Target, a DUF427 domain-containing protein from Petrotogaceae: MKKENVKDYPLPPKVEKVNKEVRIIFNEVEIARSSDAIRILQKNLLPVYYISKKDIKMQYLKKTERHTTCEYKGVADYFNIEVNGKTAENAAFYYPNPKKGFEGIENYISFYPAKMDACYVGNEKVDSKIGLFTGEWATSEVEIPERLKR

Starting design, a 77-residue minibinder: NEEEDEMEIKSIRTRAENVLDDFMELLKKGKLTKEVTEDFEFAIKSLQEFAEEYDGDQDLYELIKRILEIFQYELNQ

Predicted structure:
Amino acid sequence: MKKENVKDYPLPPKVEKVNKEVRIIFNEVEIARSSDAIRILQKNLLPVYYISKKDIKMQYLKKTERHTTCEYKGVADYFNIEVNGKTAENAAFYYPNPKKGFEGIENYISFYPAKMDACYVGNEKVDSKIGLFTGEWATSEVEIPERLKR
Amino acid sequence: NEEEDEMEIKSIRTRAENVLDDFMELLKKGKLTKEVTEDFEFAIKSLQEFAEEYDGDQDLYELIKRILEIFQYELNQ
């Protein structure tokens, strides 16, 4: 058995520990590196990876006024990523007050792979052309859903 | 089950709104290219297909349709 299938992911979404190192690169800087990452699995979506705040160079993250609501997780707050004069706008998000059942994500931040120069899960670079602006992380561990194939 | 479907429909709506917001930000800054706009269009069409698995409500369908009309308009500029 070689690949996960998103149709097998649960509802409500499941929070799962990641046994691989996750890294985020923007404008030649490694802004995050963690062996304490989690991922959230939701039926019919590719996984979304989250990194513990303790493993993020938070000086590069600047809060914005953007908020969105997830019916499962609560209200997300957003950050710009600003590194050496370059900015990725609203490129990361987190849930400062998660809904019941999701308390464990309070101190974790997710990044949009399409807005970073690279995101890695272990030694694999996330394919940022899949999922694009939806925050889904495409790796070889997961069968790419048909809706995401061009 | 209908409760899970309703929550997924709201999730898809939020994702579609986020895509539109990102698009509008680039439009405001004069940073849209044809290629970027096509990527946004693809993202919305992917969400439309996702919504079809949940018998999406009419309001979600209309929102996605309006977003696609905006993107198509910008592609023709």

The site consisted mostly of target loops, with hydrophobic residues (Leu11, Leu45, Phe133) set among polar and charged ones (Gln42, Asn44, Arg66, Glu71, Arg147). The binder met it chiefly through its first two helices. All structures and effects described here were computed, not measured. Each design was made from, and compared with, the best so far, called the working design.

## Design 1: Glu8Gly

Binder Glu8, in helix 1, rested against target Leu11 and hydrogen-bonded to Gln42. With glycine there, predicted binding dropped. Gly8 only grazed target Leu11 and Tyr72. Losing the side chain probably explained this, although glycine also tends to loosen helices.

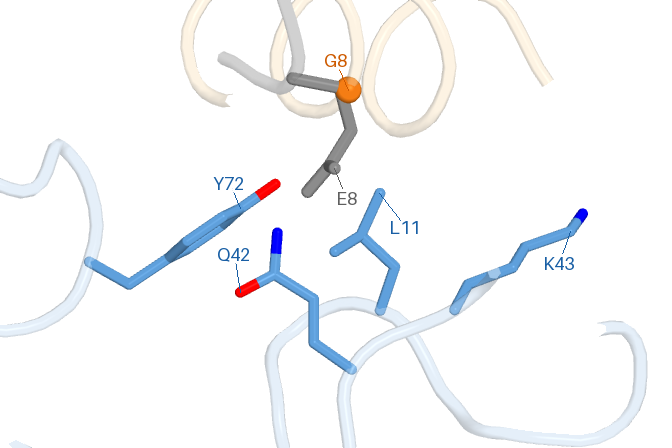
Glu8Gly near target Leu11, Gln42, Lys43 and Tyr72, with the old side chain gray, the new one orange and target residues blue. Here and below, any dashes link polar atoms that lie close in one sampled model; the discussion ignores those that don't recur across predictions.

## Design 2: Glu53Phe

Binder Glu53, in helix 2, hydrogen-bonded to target Asn44. Phenylalanine greatly destabilized the modelled complex. No reliable binding arrangement emerged, so new contacts could not be read. A bulky nonpolar ring may have been ill-suited to this polar spot.

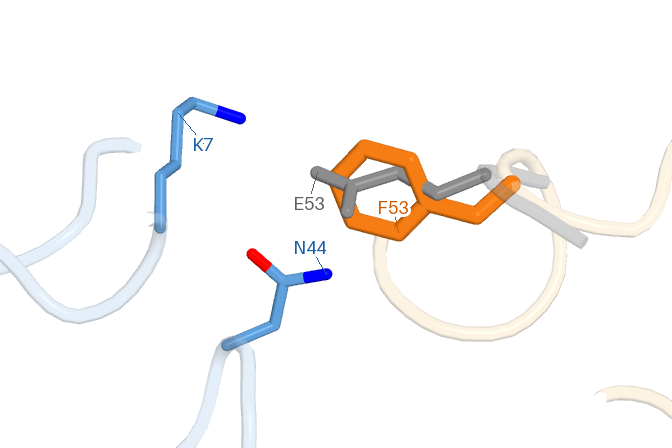
Glu53Phe, overlaid on the earlier design's pose, near target Lys7 and Asn44.

## Design 3: Phe42Tyr

Binder Phe42, in helix 2, lay against target Leu132, Leu148, Lys149 and Arg150. Predicted affinity worsened sharply with tyrosine. The binder could not be placed with confidence. Since tyrosine adds only a hydroxyl, the site may have lacked room or a polar partner for it.

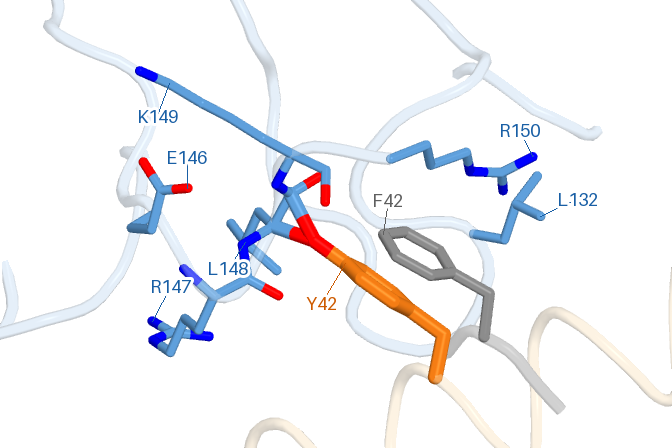
Phe42Tyr near target Leu132 and residues Glu146 to Arg150.

## Design 4: Phe42Ile

The same binder ring, nestled between target Leu132 and the C-terminal residues, was replaced with isoleucine. Binding fell steeply, according to the model. Again the placement was uncertain. Together, the two swaps suggested that the site required phenylalanine's particular shape as well as its hydrophobicity.

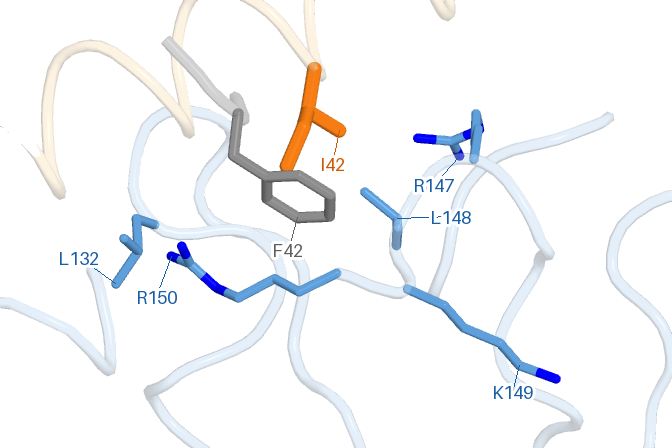
Phe42Ile near target Leu132 and residues Arg147 to Arg150.

## Design 5: Phe50Pro

Binder Phe50, in helix 2, covered target Asn44, Leu45 and Arg147. Proline destabilized the predicted complex. Of these contacts it kept only Arg147. Hydrogen bonds from binder Glu8 to target Gln42 and from binder Ser46 to the target Arg147 backbone also disappeared. Proline probably covered too little surface and may have distorted the helix.

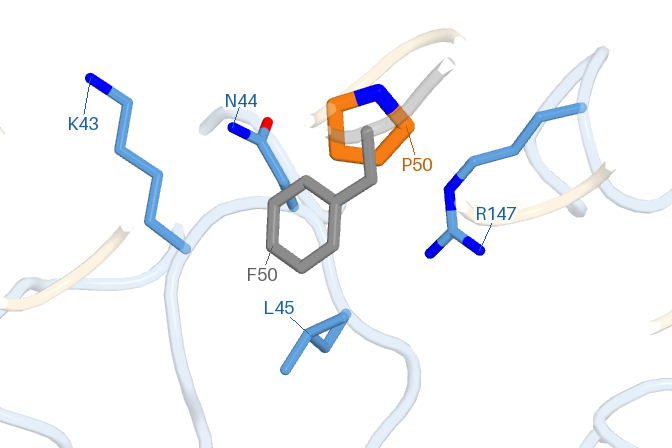
Phe50Pro near target Lys43, Asn44, Leu45 and Arg147.

## Design 6: Glu8Asp

Binder Glu8, which reached target Leu11 and Gln42, was shortened to aspartate. Computed affinity worsened. Asp8 merely brushed its target neighbours, and binder Glu53 lost its hydrogen bond to target Asn44. The charge was unchanged, so, as with glycine, insufficient reach was the likely cause.

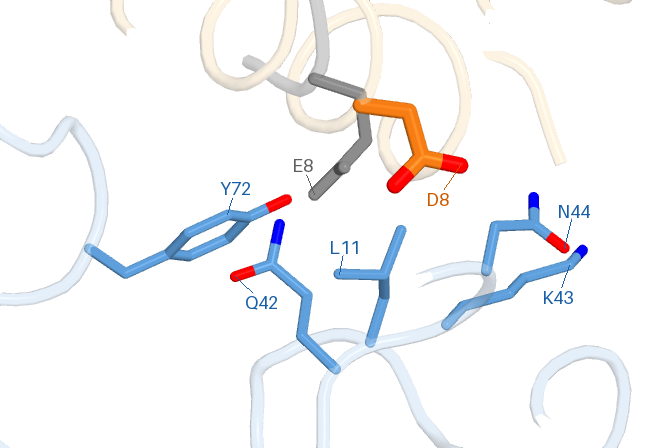
Glu8Asp near target Leu11, Gln42, Lys43, Asn44 and Tyr72.

## Design 7: Phe50Trp

Tryptophan replaced binder Phe50 over target Asn44, Leu45 and Arg147. Predicted binding rose, and this became the working design. Trp50 touched the same residues, and its broader ring probably covered them more fully.

Contacts also shifted elsewhere. Binder Glu8 switched its hydrogen bond from target Gln42 to Asn44, binder Ser11 gained one to target Glu71, and binder Asp39 met target Phe133. Binder Thr14 lost its bond to the target Thr69 backbone, and binder Phe42 left target Leu132.

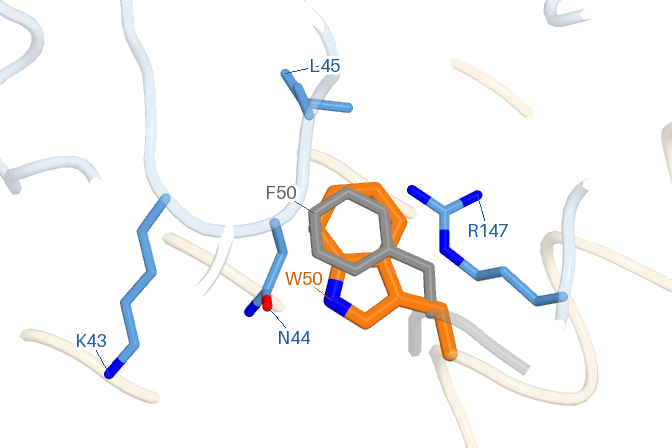
Phe50Trp near target Lys43, Asn44, Leu45 and Arg147.

## Design 8: Arg15Thr

Binder Arg15, in helix 1, stretched across target Leu45 and Thr134. Threonine made the modelled complex less stable. It scarcely reached target Thr134, and binder Met7 lost contact with target Glu71. Arginine's long side chain apparently filled a gap that a short one left open.

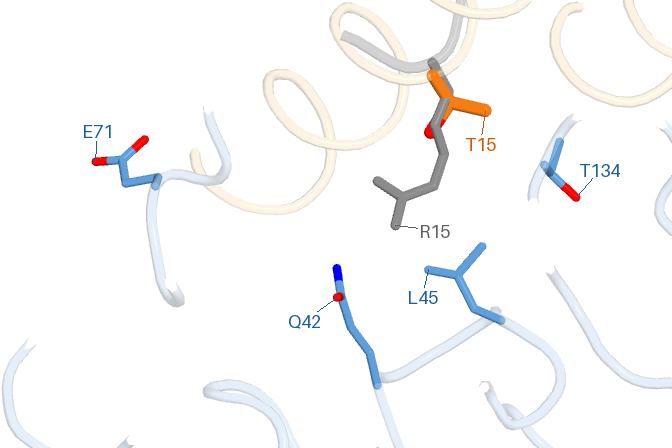
Arg15Thr near target Gln42, Leu45, Glu71 and Thr134.

## Design 9: Tyr54Phe

Binder Tyr54, in a loop, made only glancing contact with target Asn44 in the working design. Predicted affinity was roughly maintained with phenylalanine, and the swap was not kept. Phe54 had no consistent target contact, suggesting that the hydroxyl had contributed little.

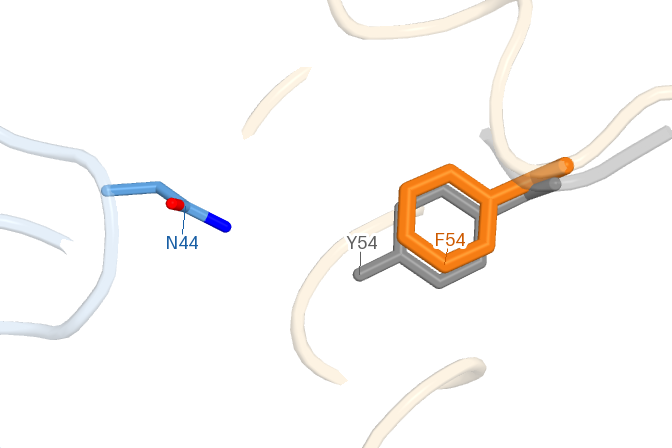
Tyr54Phe near target Asn44.

## Design 10: Glu4Phe

Binder Glu4, early in helix 1, leaned on target Leu11. With phenylalanine, modelled binding dropped. The ring touched both target Leu11 and Pro12, so the contacts did not explain the decline. The loss of negative charge near target Lys43 was one possibility.

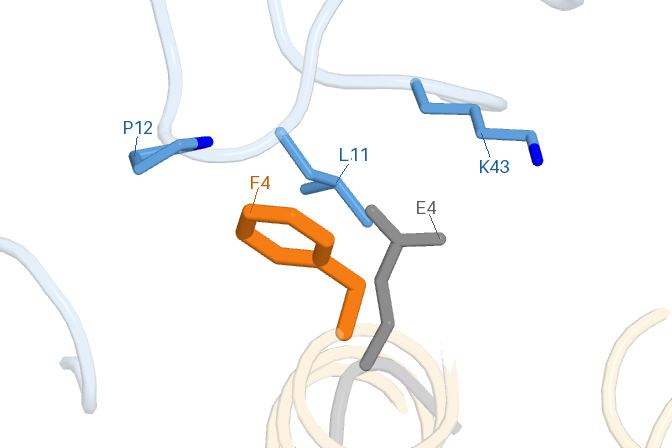
Glu4Phe near target Leu11, Pro12 and Lys43.

## Design 11: Trp50Glu

Binder Trp50, spanning target Asn44, Leu45 and Arg147, was changed to glutamate. The swap was predicted to destabilize the complex. Glu50 formed a salt bridge with target Arg147 but left Asn44 and Leu45, while binder Ser11 lost its bond to target Glu71. Across the swaps at position 50, broad aromatic coverage appeared to matter more than charge pairing.

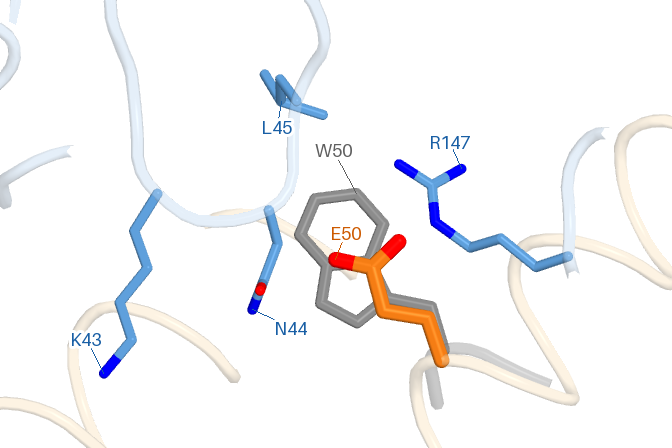
Trp50Glu near target Lys43, Asn44, Leu45 and Arg147.

## Design 12: Asp22Asn

Binder Asp22, in helix 1, formed a salt bridge with target Arg66. Expected affinity worsened with asparagine. Asn22 hydrogen-bonded to target Lys115 instead, and binder Asp39 lost contact with target Phe133. Because the two side chains are similar in size, the missing charge was probably responsible.

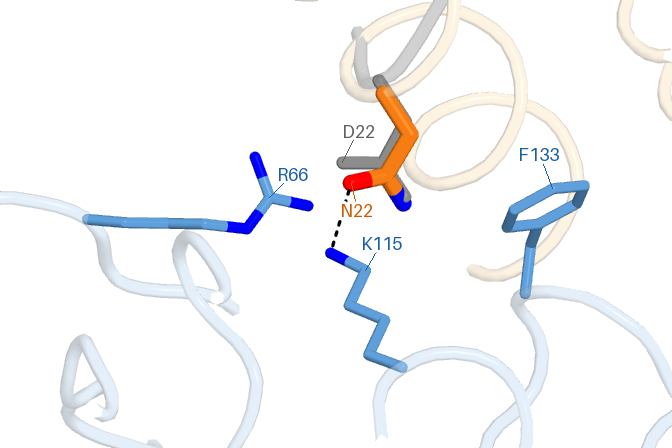
Asp22Asn near target Arg66, Lys115 and Phe133.

## Design 13: Ser11Lys

Binder Ser11, in helix 1, hydrogen-bonded to target Gln42 and Glu71. With lysine, predicted binding plunged. No dependable model of the complex was obtained. Although lysine might have paired with target Glu71, it was probably too long for the space serine occupied.

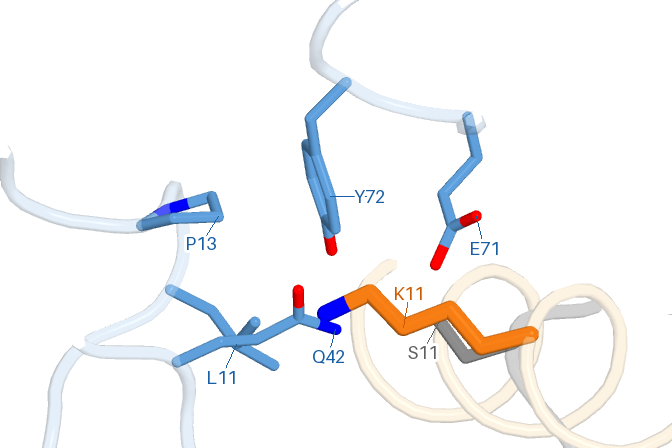
Ser11Lys, overlaid on the earlier design's pose, near target Leu11, Pro13, Gln42, Glu71 and Tyr72.

## Design 14: Ser11Thr

Binder Ser11, with its bonds to target Gln42 and Glu71, was next changed to threonine. This stabilized the computed complex and was carried into the working design alongside Trp50. Thr11 kept both hydrogen bonds. Binder Arg15 gained a salt bridge with target Glu136, and binder Glu25 no longer sat close to the like-charged target Glu89. The added methyl group may have tightened the fit while preserving a compact, hydroxyl-bearing side chain.

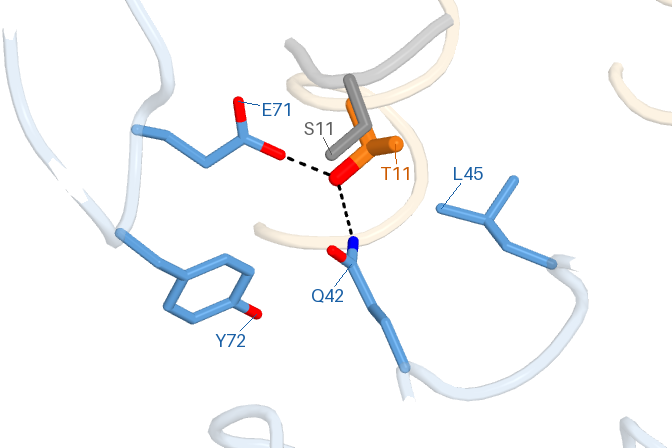
Ser11Thr near target Gln42, Leu45, Glu71 and Tyr72.

## Design 15: Lys10Leu

Binder Lys10, in helix 1, lay alongside target Glu71. Leucine left predicted affinity about the same and was not adopted. It made the same contact, which suggested that the lysine had contributed mainly through its carbon chain.

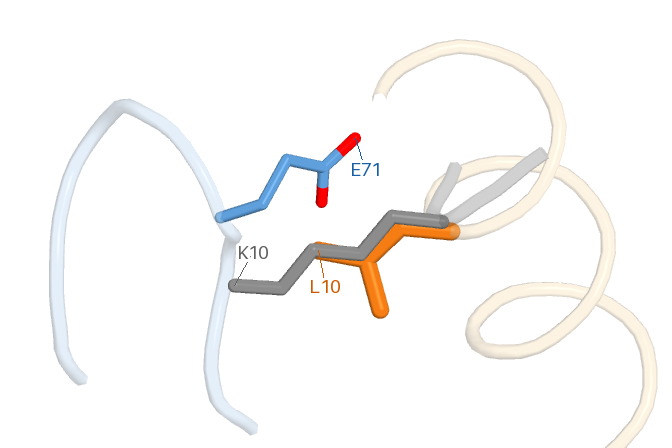
Lys10Leu near target Glu71.

## Design 16: Glu4Leu

In the working design, binder Glu4 touched target Leu11 and now also formed a salt bridge with Lys43. With leucine, binding dropped in the model. Leu4 kept the Leu11 contact but lost the bridge. Binder Met7 exchanged target Glu71 for Leu11 and Pro12, and binder Glu8 met target Lys43. As with phenylalanine, nonpolar contact seemed a poor substitute for an acid here.

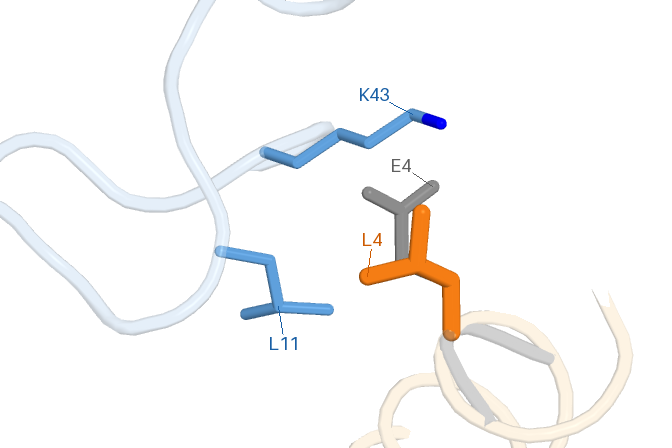
Glu4Leu near target Leu11 and Lys43.

## Final design and target preferences

Design 14, carrying Phe50Trp and Ser11Thr, was the best overall and was predicted to bind far better than the starting design.

Final sequence: NEEEDEMEIKTIRTRAENVLDDFMELLKKGKLTKEVTEDFEFAIKSLQEWAEEYDGDQDLYELIKRILEIFQYELNQ

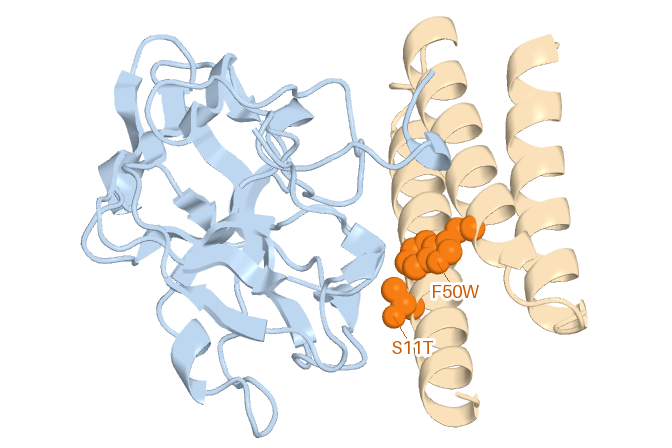
The whole final complex, with the target pale blue, the binder pale orange and side chains that differ from the start as orange spheres.

On binder helix 2, the predictions favored phenylalanine at position 42, against target Leu148, Lys149 and Arg150, and a large aromatic at 50, preferably tryptophan, over target Asn44, Leu45 and Arg147. Glutamate was preferred to phenylalanine at 53, where it finally paired with target Lys7.

On helix 1, they favored a small hydroxyl-bearing residue at 11, preferably threonine, bonding to target Gln42 and Glu71. Long side chains suited 8 (glutamate, reaching target Leu11 and Asn44) and 15 (arginine, reaching target Leu45, Thr134 and Glu136). Acids suited 4 and 22, opposite target Lys43 and Arg66. Binder positions 10 and 54 each tolerated the one swap tested.

The predictions argued against shortening binder residues 8 and 15, removing the acids at 4 and 22, or putting proline or glutamate at 50. The largest predicted losses came from tyrosine or isoleucine at 42, phenylalanine at 53 and lysine at 11.